Changing an antibody Fv against an ACT domain-containing protein

The target was an ACT domain-containing protein from Acidihalobacter: MNHELQIIARPQTGALERILRTLRVRGFEVQRMHADFDTARERFHLGVWLQGERAPDVLERQLLRLAEVETVLAVHASTRSAAV

The starting Fv, with heavy chain (HC) and light chain (LC) each numbered sequentially: VH: QVQLVQSGAEVKKPGSSVKVSCKASGGSSSIYAISWVRQAPGQGLEWMGGIFSLFGITNYAQKFQGRVTITADESTSTAYMELSSLRSEDTAVYYCARQDLEDKTFAMDVWGKGTTVTVSS VL: QSVLTQPPSVSAAPGQKVTISCSGSSSNIDLGYVSWYQQLPGTAPKLLIYDANKRPSGIPDRFSGSKSGTSATLGITGLQTGDEADYYCGTRLFGEGFGHVFGGGTKLTVL

Predicted starting complex, target first:
């Protein structure tokens, strides 16, 4: 199953590693990743496209346990109408 | 200091469409979605869907899938909700609300005053 | 039908305390992010509580929230006649972006 997560986090040392470790430990394989720092909002934006058999809602909750992670959105293919 | 200003009341016939606007003003660069919530007379709050423009994400409640279209114009800080194939049961007050996505808030922290849509034959 | 269940009404005298319950599931209450809204007659809803027990700026501390298991509770102390309103709980849905669900609402009457 393919999943898209959009993650917003504070830019703290090791944050990216902790996020990726959580994905790996939970049995998801990263297919694509995009990372960007939003200077206006001083936040790290991470898009990840995943392959895995589990429902992504558990993964969302696990990522939100990280202190630096502010929000996680599981994006369904049918809900991305303005994506380019 | 964020305010959400909605377009005015509408009277519509069954089978037509309505498009309601929601302009954000006085806002900071907060990370949020604009959600649409309706309330039929004497009824509770019903989430319809929303848009998170930063990532180009729209969400629709299953009940409204296929009838609702939510868009945004970032240059004017305005979101729009269009509901098609109107029925008398769609008579309600339609609110826009800011859903705060920072710091695990996930709550509707700012609300518009509502737009009354009346569907009558 | 709402997945969050609230009593349809509660009442108490001025100066008293009242609680309003919101029953759901482990996933949307215990592990969820619960909010509470006040809707005064003829007005838009207003956020009272987020993340089960946190108050936004400007909300007096006589409004409080908690959760335990599959239930969340809004507490209101020092009841005033101006508290007469409808109260809604809400929670974020997971797995579907930023979806949201509300309870059916509770009408508070101050007698």
């Amino acid at each position: 199953m393919n999943h898209e997560l959009q993650i917003i986090a504070r830019p703290q040392t090791g944050a990216l590693e902790r996020i990726l470790r959580t994905l790996r430990v939970r049995g998801f394989e990263v297919q694509r990743m995009h990372a960007d720092f939003d200077t206006a909002r001083e936040r790290f934006h991470l898009g990840v496209w995943l392959q895995g058999e589990r429902a992504p809602d558990v993964l969302e909750r696990q990522l939100l346990r990280l202190a630096e992670v502010e929000t996680v959105l599981a994006v369904h293919a049918s809900t991305r109408s303005a994506a380019v | 200091q964020v305010q959400l200003v909605q377009s005015g009341a509408e009277v519509k016939k069954p089978g037509s469409s309505v498009k309601v606007s929601c302009k954000a003003s006085g806002g900071s660069s907060s990370i949020y979605a604009i959600s649409w919530v309706r309330q039929a007379p004497g009824q509770g709050l019903e989430w319809m869907g929303g848009i998170f423009s930063l990532f180009g994400i729209t969400n629709y409640a299953q009940k409204f899938q296929g009838r609702v279209t939510i868009t945004a114009d970032e240059s004017t800080s305005t979101a729009y909700m269009e509901l098609s194939s109107l029925r008398s049961e769609d008579t309600a007050v339609y609110y826009c609300a800011r859903q705060d996505l920072e710091d695990k808030t996930f709550a509707m922290d700012v609300w518009g005053k509502g737009t009354t849509v009346t569907v009558s034959s | 039908q709402s997945v969050l269940t609230q009593p349809p009404s509660v009442s108490a005298a001025p100066g008293q305390k009242v609680t309003i319950s919101c029953s759901g599931s482990s996933s949307n209450i215990d592990l969820g992010y619960v909010s509470w809204y006040q809707q005064l007659p003829g007005t838009a809803p207003k956020l009272l509580i987020y993340d089960a027990n946190k108050r936004p700026s400007g909300i007096p501390d006589r409004f409080s929230g908690s959760k335990s298991g599959t239930s969340a509770t809004l507490g209101i102390t020092g009841l005033q006649t101006g508290d007469e309103a409808d109260y809604y709980c809400g929670t974020r849905l997971f797995g579907e972006g930023f979806g949201h669900v509300f309870g059916g609402g509770t009408k508070l009457t101050v007698l």

All structures and binding effects here are model predictions, not experimental findings.

The first mutant combined HC S29→N and LC F98→Y. S29 grazed target A40 and R41, and F98 rested on L73. Our calculations indicated that the pair was roughly neutral toward complex formation, so the starting design remained the parent sequence. N29 added a backbone hydrogen bond to R41, to no evident benefit, and Y98 kept a ring on L73.

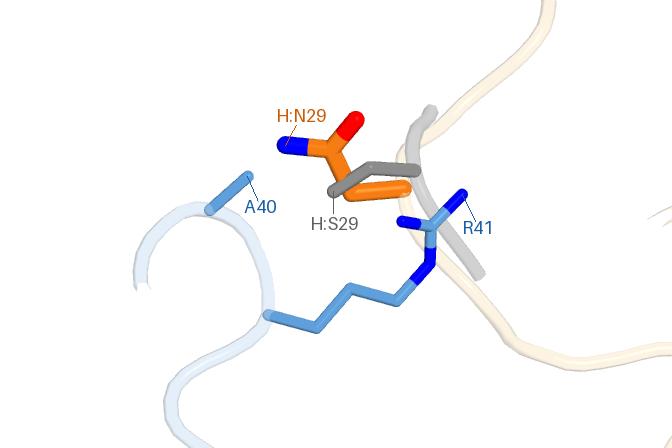
HC S29→N near target A40 and R41, with the old side chain gray, the new one orange and the target blue. Each close-up shows one of several predicted models, with close polar atoms joined by dashes; a bond that most other predictions lack is treated as absent in the text.

Next came HC I51→V and G56→D. I51 had no steady target contact, while G56 brushed target R80, S81 and A83. This mutant was predicted to bind more tightly and became the parent sequence. V51 stayed off the target, D56 made a backbone hydrogen bond with S81, and HC T58 lost one to T79. Aspartate is less flexible than glycine and may have steadied the loop, though neither change was tested alone.

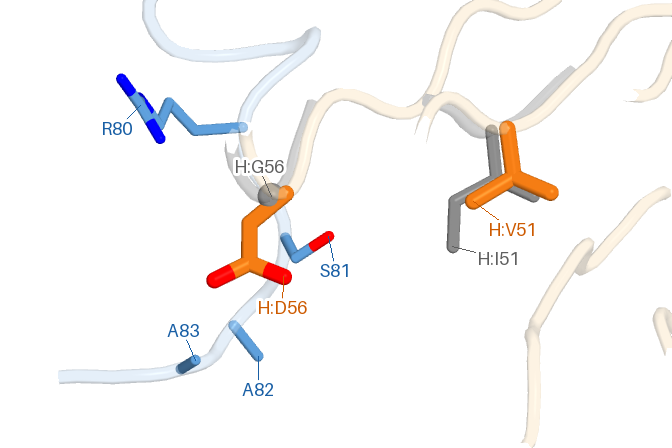
HC G56→D and I51→V with target R80, S81, A82 and A83.

HC F52→L and D103→Q changed a ring lying on target I8 and L73 and an acid close to target E70. The modelled mutant engaged the target less tightly than the parent sequence. Q103 removed the like-charge pairing but had no steady contact, and L52 scarcely reached L73. HC F55 and D56 also lost contacts. Leucine may have been too small to span the two hydrophobic residues.

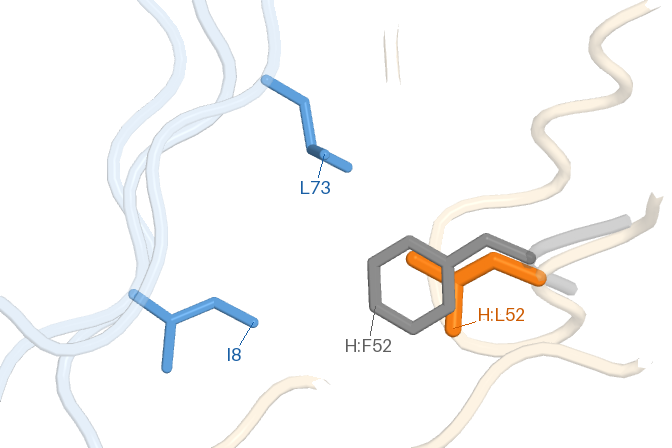
HC F52→L beside target I8 and L73.

LC F94→W was paired with LC F98→T. F94 lay against target helix residues D57, E60, R61 and L64, while F98 now only skimmed L73. The calculations indicated that these changes favored complex formation, and both entered the parent sequence. W94 met the same four residues, T98 settled against L73, and HC I57 gained Q6, although LC S27 lost its bond to R61. The broader ring may have covered the helix better, or compact threonine may have fitted L73 more closely.

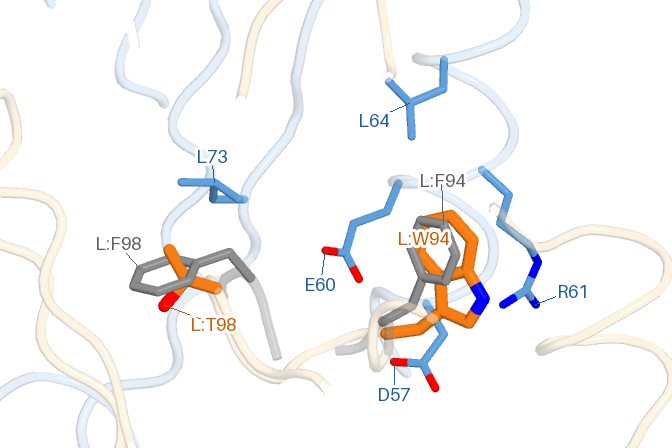
LC F94→W and F98→T with target D57, E60, R61, L64 and L73.

HC S29→F and LC W94→F replaced a serine at the edge of target R41 and the tryptophan on the helix. The pair was predicted to be strongly detrimental and was dropped. F94 kept all four helix partners, F29 found none, and HC I31 lost I8. The result fitted a preference for tryptophan, but an unpartnered hydrophobic ring at 29 could also have been responsible.

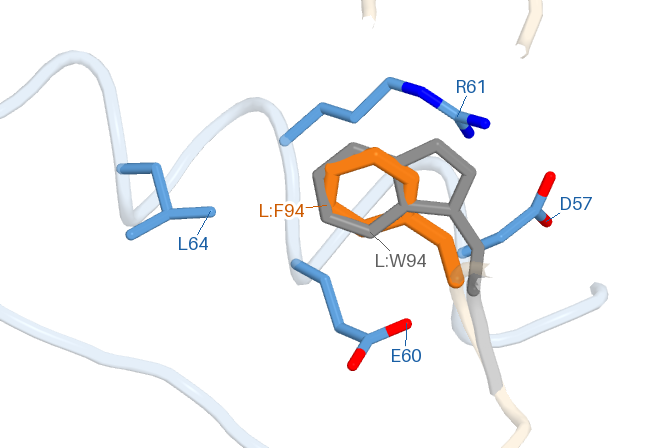
LC W94→F against target D57, E60, R61 and L64.

In the parent sequence, HC D56 now made a backbone hydrogen bond to target R80, and HC T58 lightly touched T79, R80 and S81. With D56→E and T58→F, the Fv was expected to bind about as tightly, so the parent sequence stayed. E56 only grazed R80, while F58 bonded to T79 through the backbone and leaned on S81. Loss and gain may have cancelled.

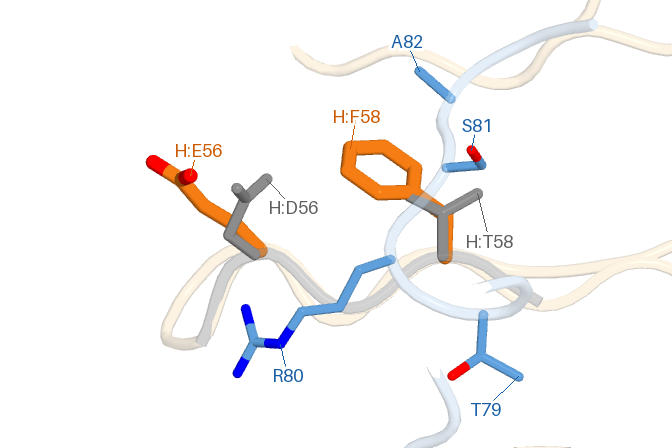
HC T58→F and D56→E near target T79, R80, S81 and A82.

HC F55→Y and F106→P altered two rings, the first on target Q6, I8 and H45, the second on L64 and T71. Our calculations indicated that this strongly disfavored complex formation. Y55 hydrogen-bonded to H45 but left I8, HC L54 lost H45, and P106 had no steady contact. Proline removed a broad packing surface and may also have distorted CDR-H3.

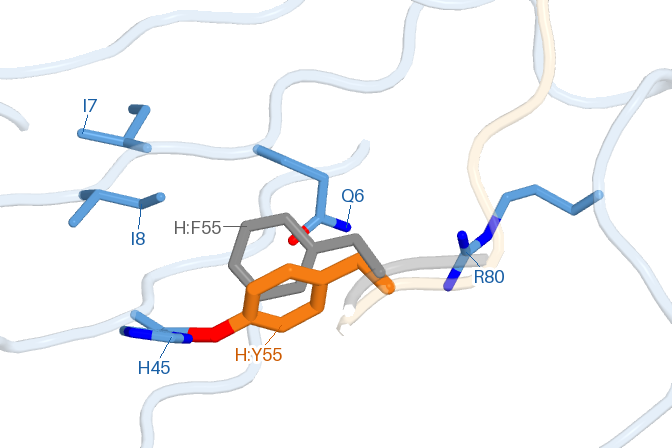
HC F55→Y with target Q6, I7, I8, H45 and R80.

Another mutant carried HC I31→F and E102→Q. I31 nestled against target I8, R41 and R43, and E102 barely reached E70. Relative to the parent sequence, the pair was predicted to hurt binding. F31 kept those partners and added H45, HC S30 gained a bond to R41, and Q102 remained peripheral. The contacts did not explain the decline.

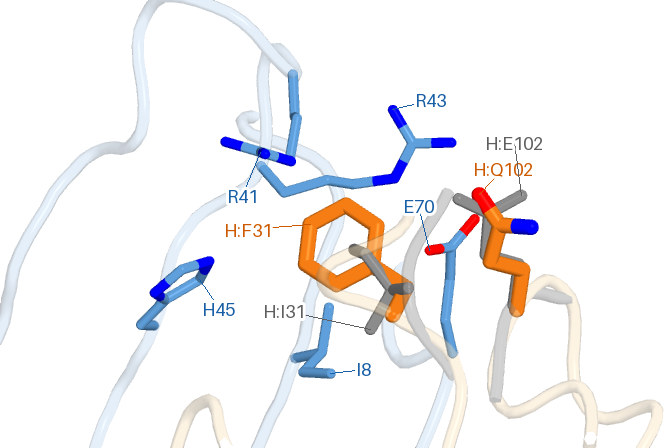
HC I31→F and E102→Q with target I8, R41, R43, H45 and E70.

HC L54→S and F55→Q changed neighbors that both touched target H45, with F55 also covering Q6 and I8. Predicted binding was far weaker, and the mutant could not be placed reliably on the target. Making both residues polar probably removed the greasy tip that CDR-H2 laid on the target's strands.

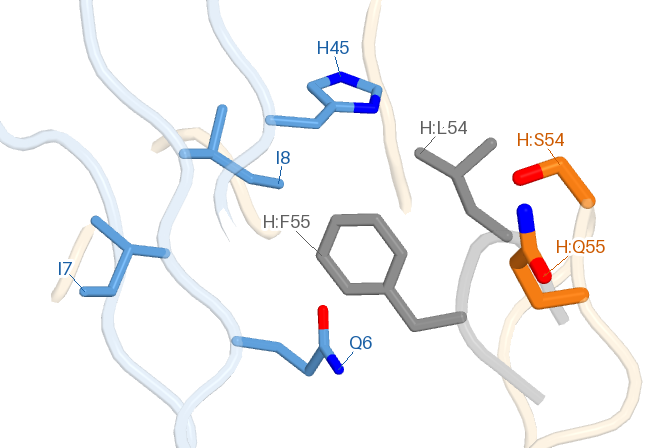
HC L54→S and F55→Q, overlaid on the parent's pose, with target Q6, I7, I8 and H45.

HC D56→G came with HC K104→R. D56 had its backbone bond to target R80, while K104 bonded to the backbone of L64, L66, V69 and E70. The calculations weighed heavily against this complex. G56 kept only glancing contacts, but R104 reproduced all of lysine's. A looser CDR-H2 was one possible cause, and a tight fit for arginine's wider head among the backbone carbonyls was another.

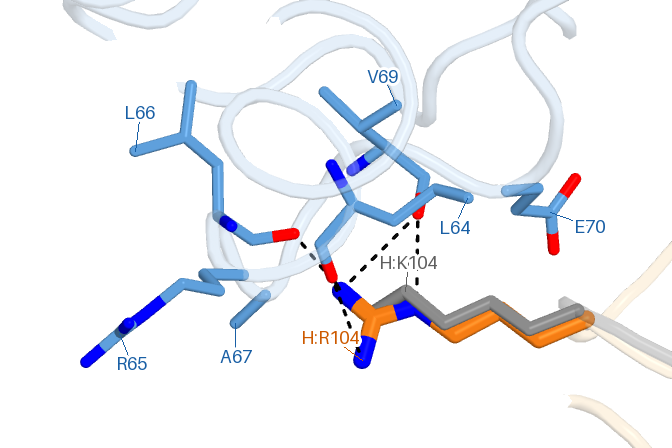
HC K104→R beside target L64, R65, L66, A67, V69 and E70.

HC T58→W and L101→F enlarged a threonine near target T79 and a leucine resting on T71. Together they were predicted to be very detrimental. W58 made a backbone bond with T79 and F101 reached L73 as well as T71, but HC F52 lost I8 and HC I57 lost Q6. The added bulk may have nudged CDR-H2 out of place.

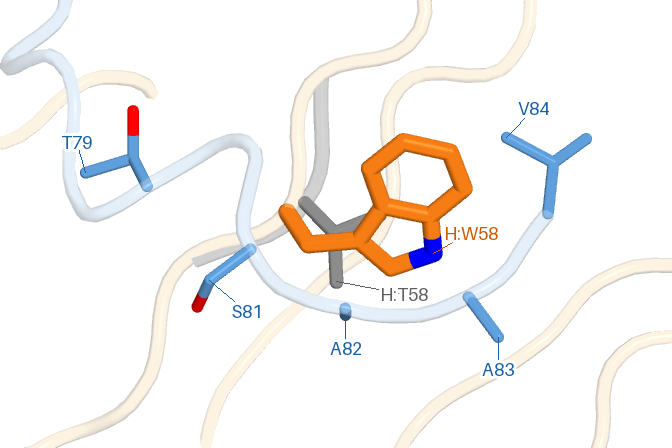
HC T58→W near target T79, S81, A82, A83 and V84.

HC D56→E was then combined with LC T98→Y, at residues contacting target R80 and L73, respectively. The modelled mutant bound much less tightly. Neither new residue held a steady contact, and the losses spread to HC I31 on I8, the HC D103 salt bridge with R10, and the LC G97 backbone bond with A74. Both new residues had been tolerated in other settings, so this combination may have shifted the whole pose.

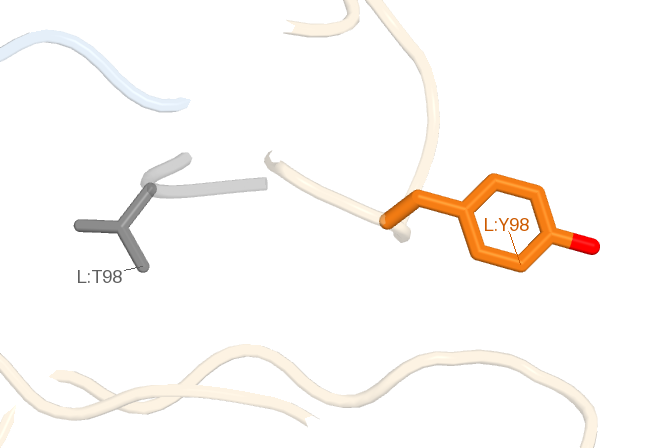
LC T98→Y, with the parent overlaid on the new pose and no target residue close enough to draw.

HC F55→Y and L101→F were also tried together, replacing the ring on target Q6, I8 and H45 and the leucine on T71. Our calculations indicated that complex formation was strongly disfavored. Y55 bonded to H45, and both new rings touched L73. HC K104 lost V69, and again F52 lost I8 and I57 lost Q6. That repeat suggested crowding by F101, without clearing Y55.

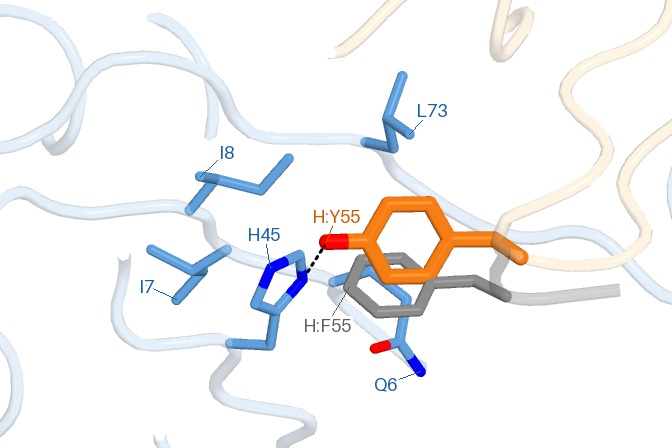
HC F55→Y with target Q6, I7, I8, H45 and L73.

HC F55→W was joined by LC G95→Y. F55 sat on target Q6, I8 and H45, and G95 made a backbone bond to E60. The pair was predicted to be about neutral and was not kept. W55 retained only H45, which HC L54 lost. Y95 preserved the E60 bond and reached target H3, P56, A74 and H76, perhaps offsetting the losses in CDR-H2.

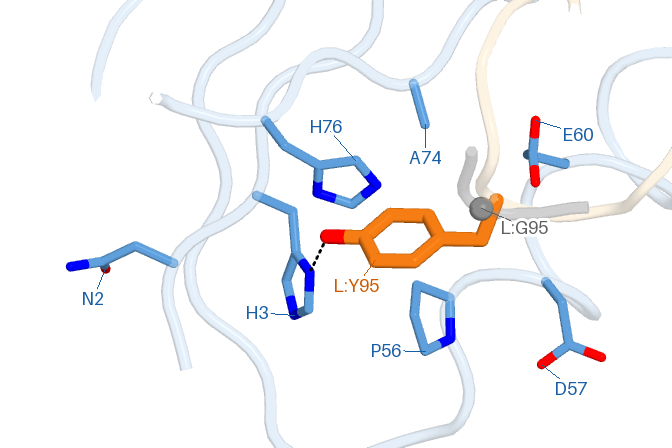
LC G95→Y among target N2, H3, P56, D57, E60, A74 and H76.

HC I57→L and F106→Y changed an isoleucine on target Q6, L73 and V75 and the ring on L64 and T71. This mutant was expected to bind less tightly than the parent sequence. L57 lost Q6, while Y106 gave up L64 and hydrogen-bonded to T71 and the V72 backbone. The new polar bonds apparently did not repay the lost packing.

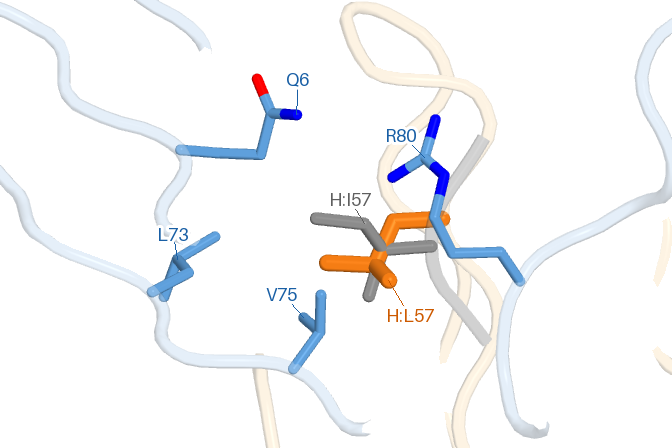
HC I57→L with target Q6, L73, V75 and R80.

The best design carried HC I51→V and G56→D with LC F94→W and F98→T. It was predicted to bind far better than the start, with moderate confidence in the modelled interface.

Its sequence was: VH: QVQLVQSGAEVKKPGSSVKVSCKASGGSSSIYAISWVRQAPGQGLEWMGGVFSLFDITNYAQKFQGRVTITADESTSTAYMELSSLRSEDTAVYYCARQDLEDKTFAMDVWGKGTTVTVSS VL: QSVLTQPPSVSAAPGQKVTISCSGSSSNIDLGYVSWYQQLPGTAPKLLIYDANKRPSGIPDRFSGSKSGTSATLGITGLQTGDEADYYCGTRLWGEGTGHVFGGGTKLTVL

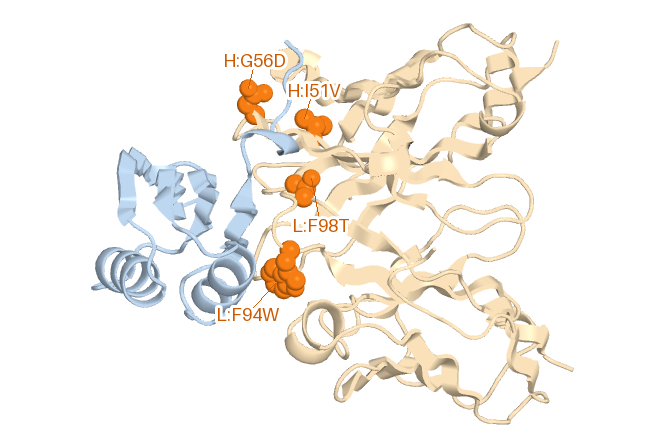
The final complex, with the target pale blue, the Fv pale orange and the changed side chains as orange spheres.

Overall, the predictions favored hydrophobic cover for the target's strands: HC I31, F52, L54, F55 and I57 over Q6, I8, H45, L73 and V75, with HC L101 on T71 and a compact LC T98 on L73. On the helix they favored aromatic rings, LC W94 across D57 to L64 and HC F106 between L64 and T71. The preferred polar contacts came from HC K104 at the target backbone around L66, HC D56 beside R80, and salt bridges from HC D103 to R10 and LC R92 to E60.

Because changes came in pairs, individual effects remained uncertain. Still, the predictions argued against a polar CDR-H2 tip, shrinking HC F52, enlarging HC L101, or trading the packing of HC F55 and F106 for hydrogen bonds.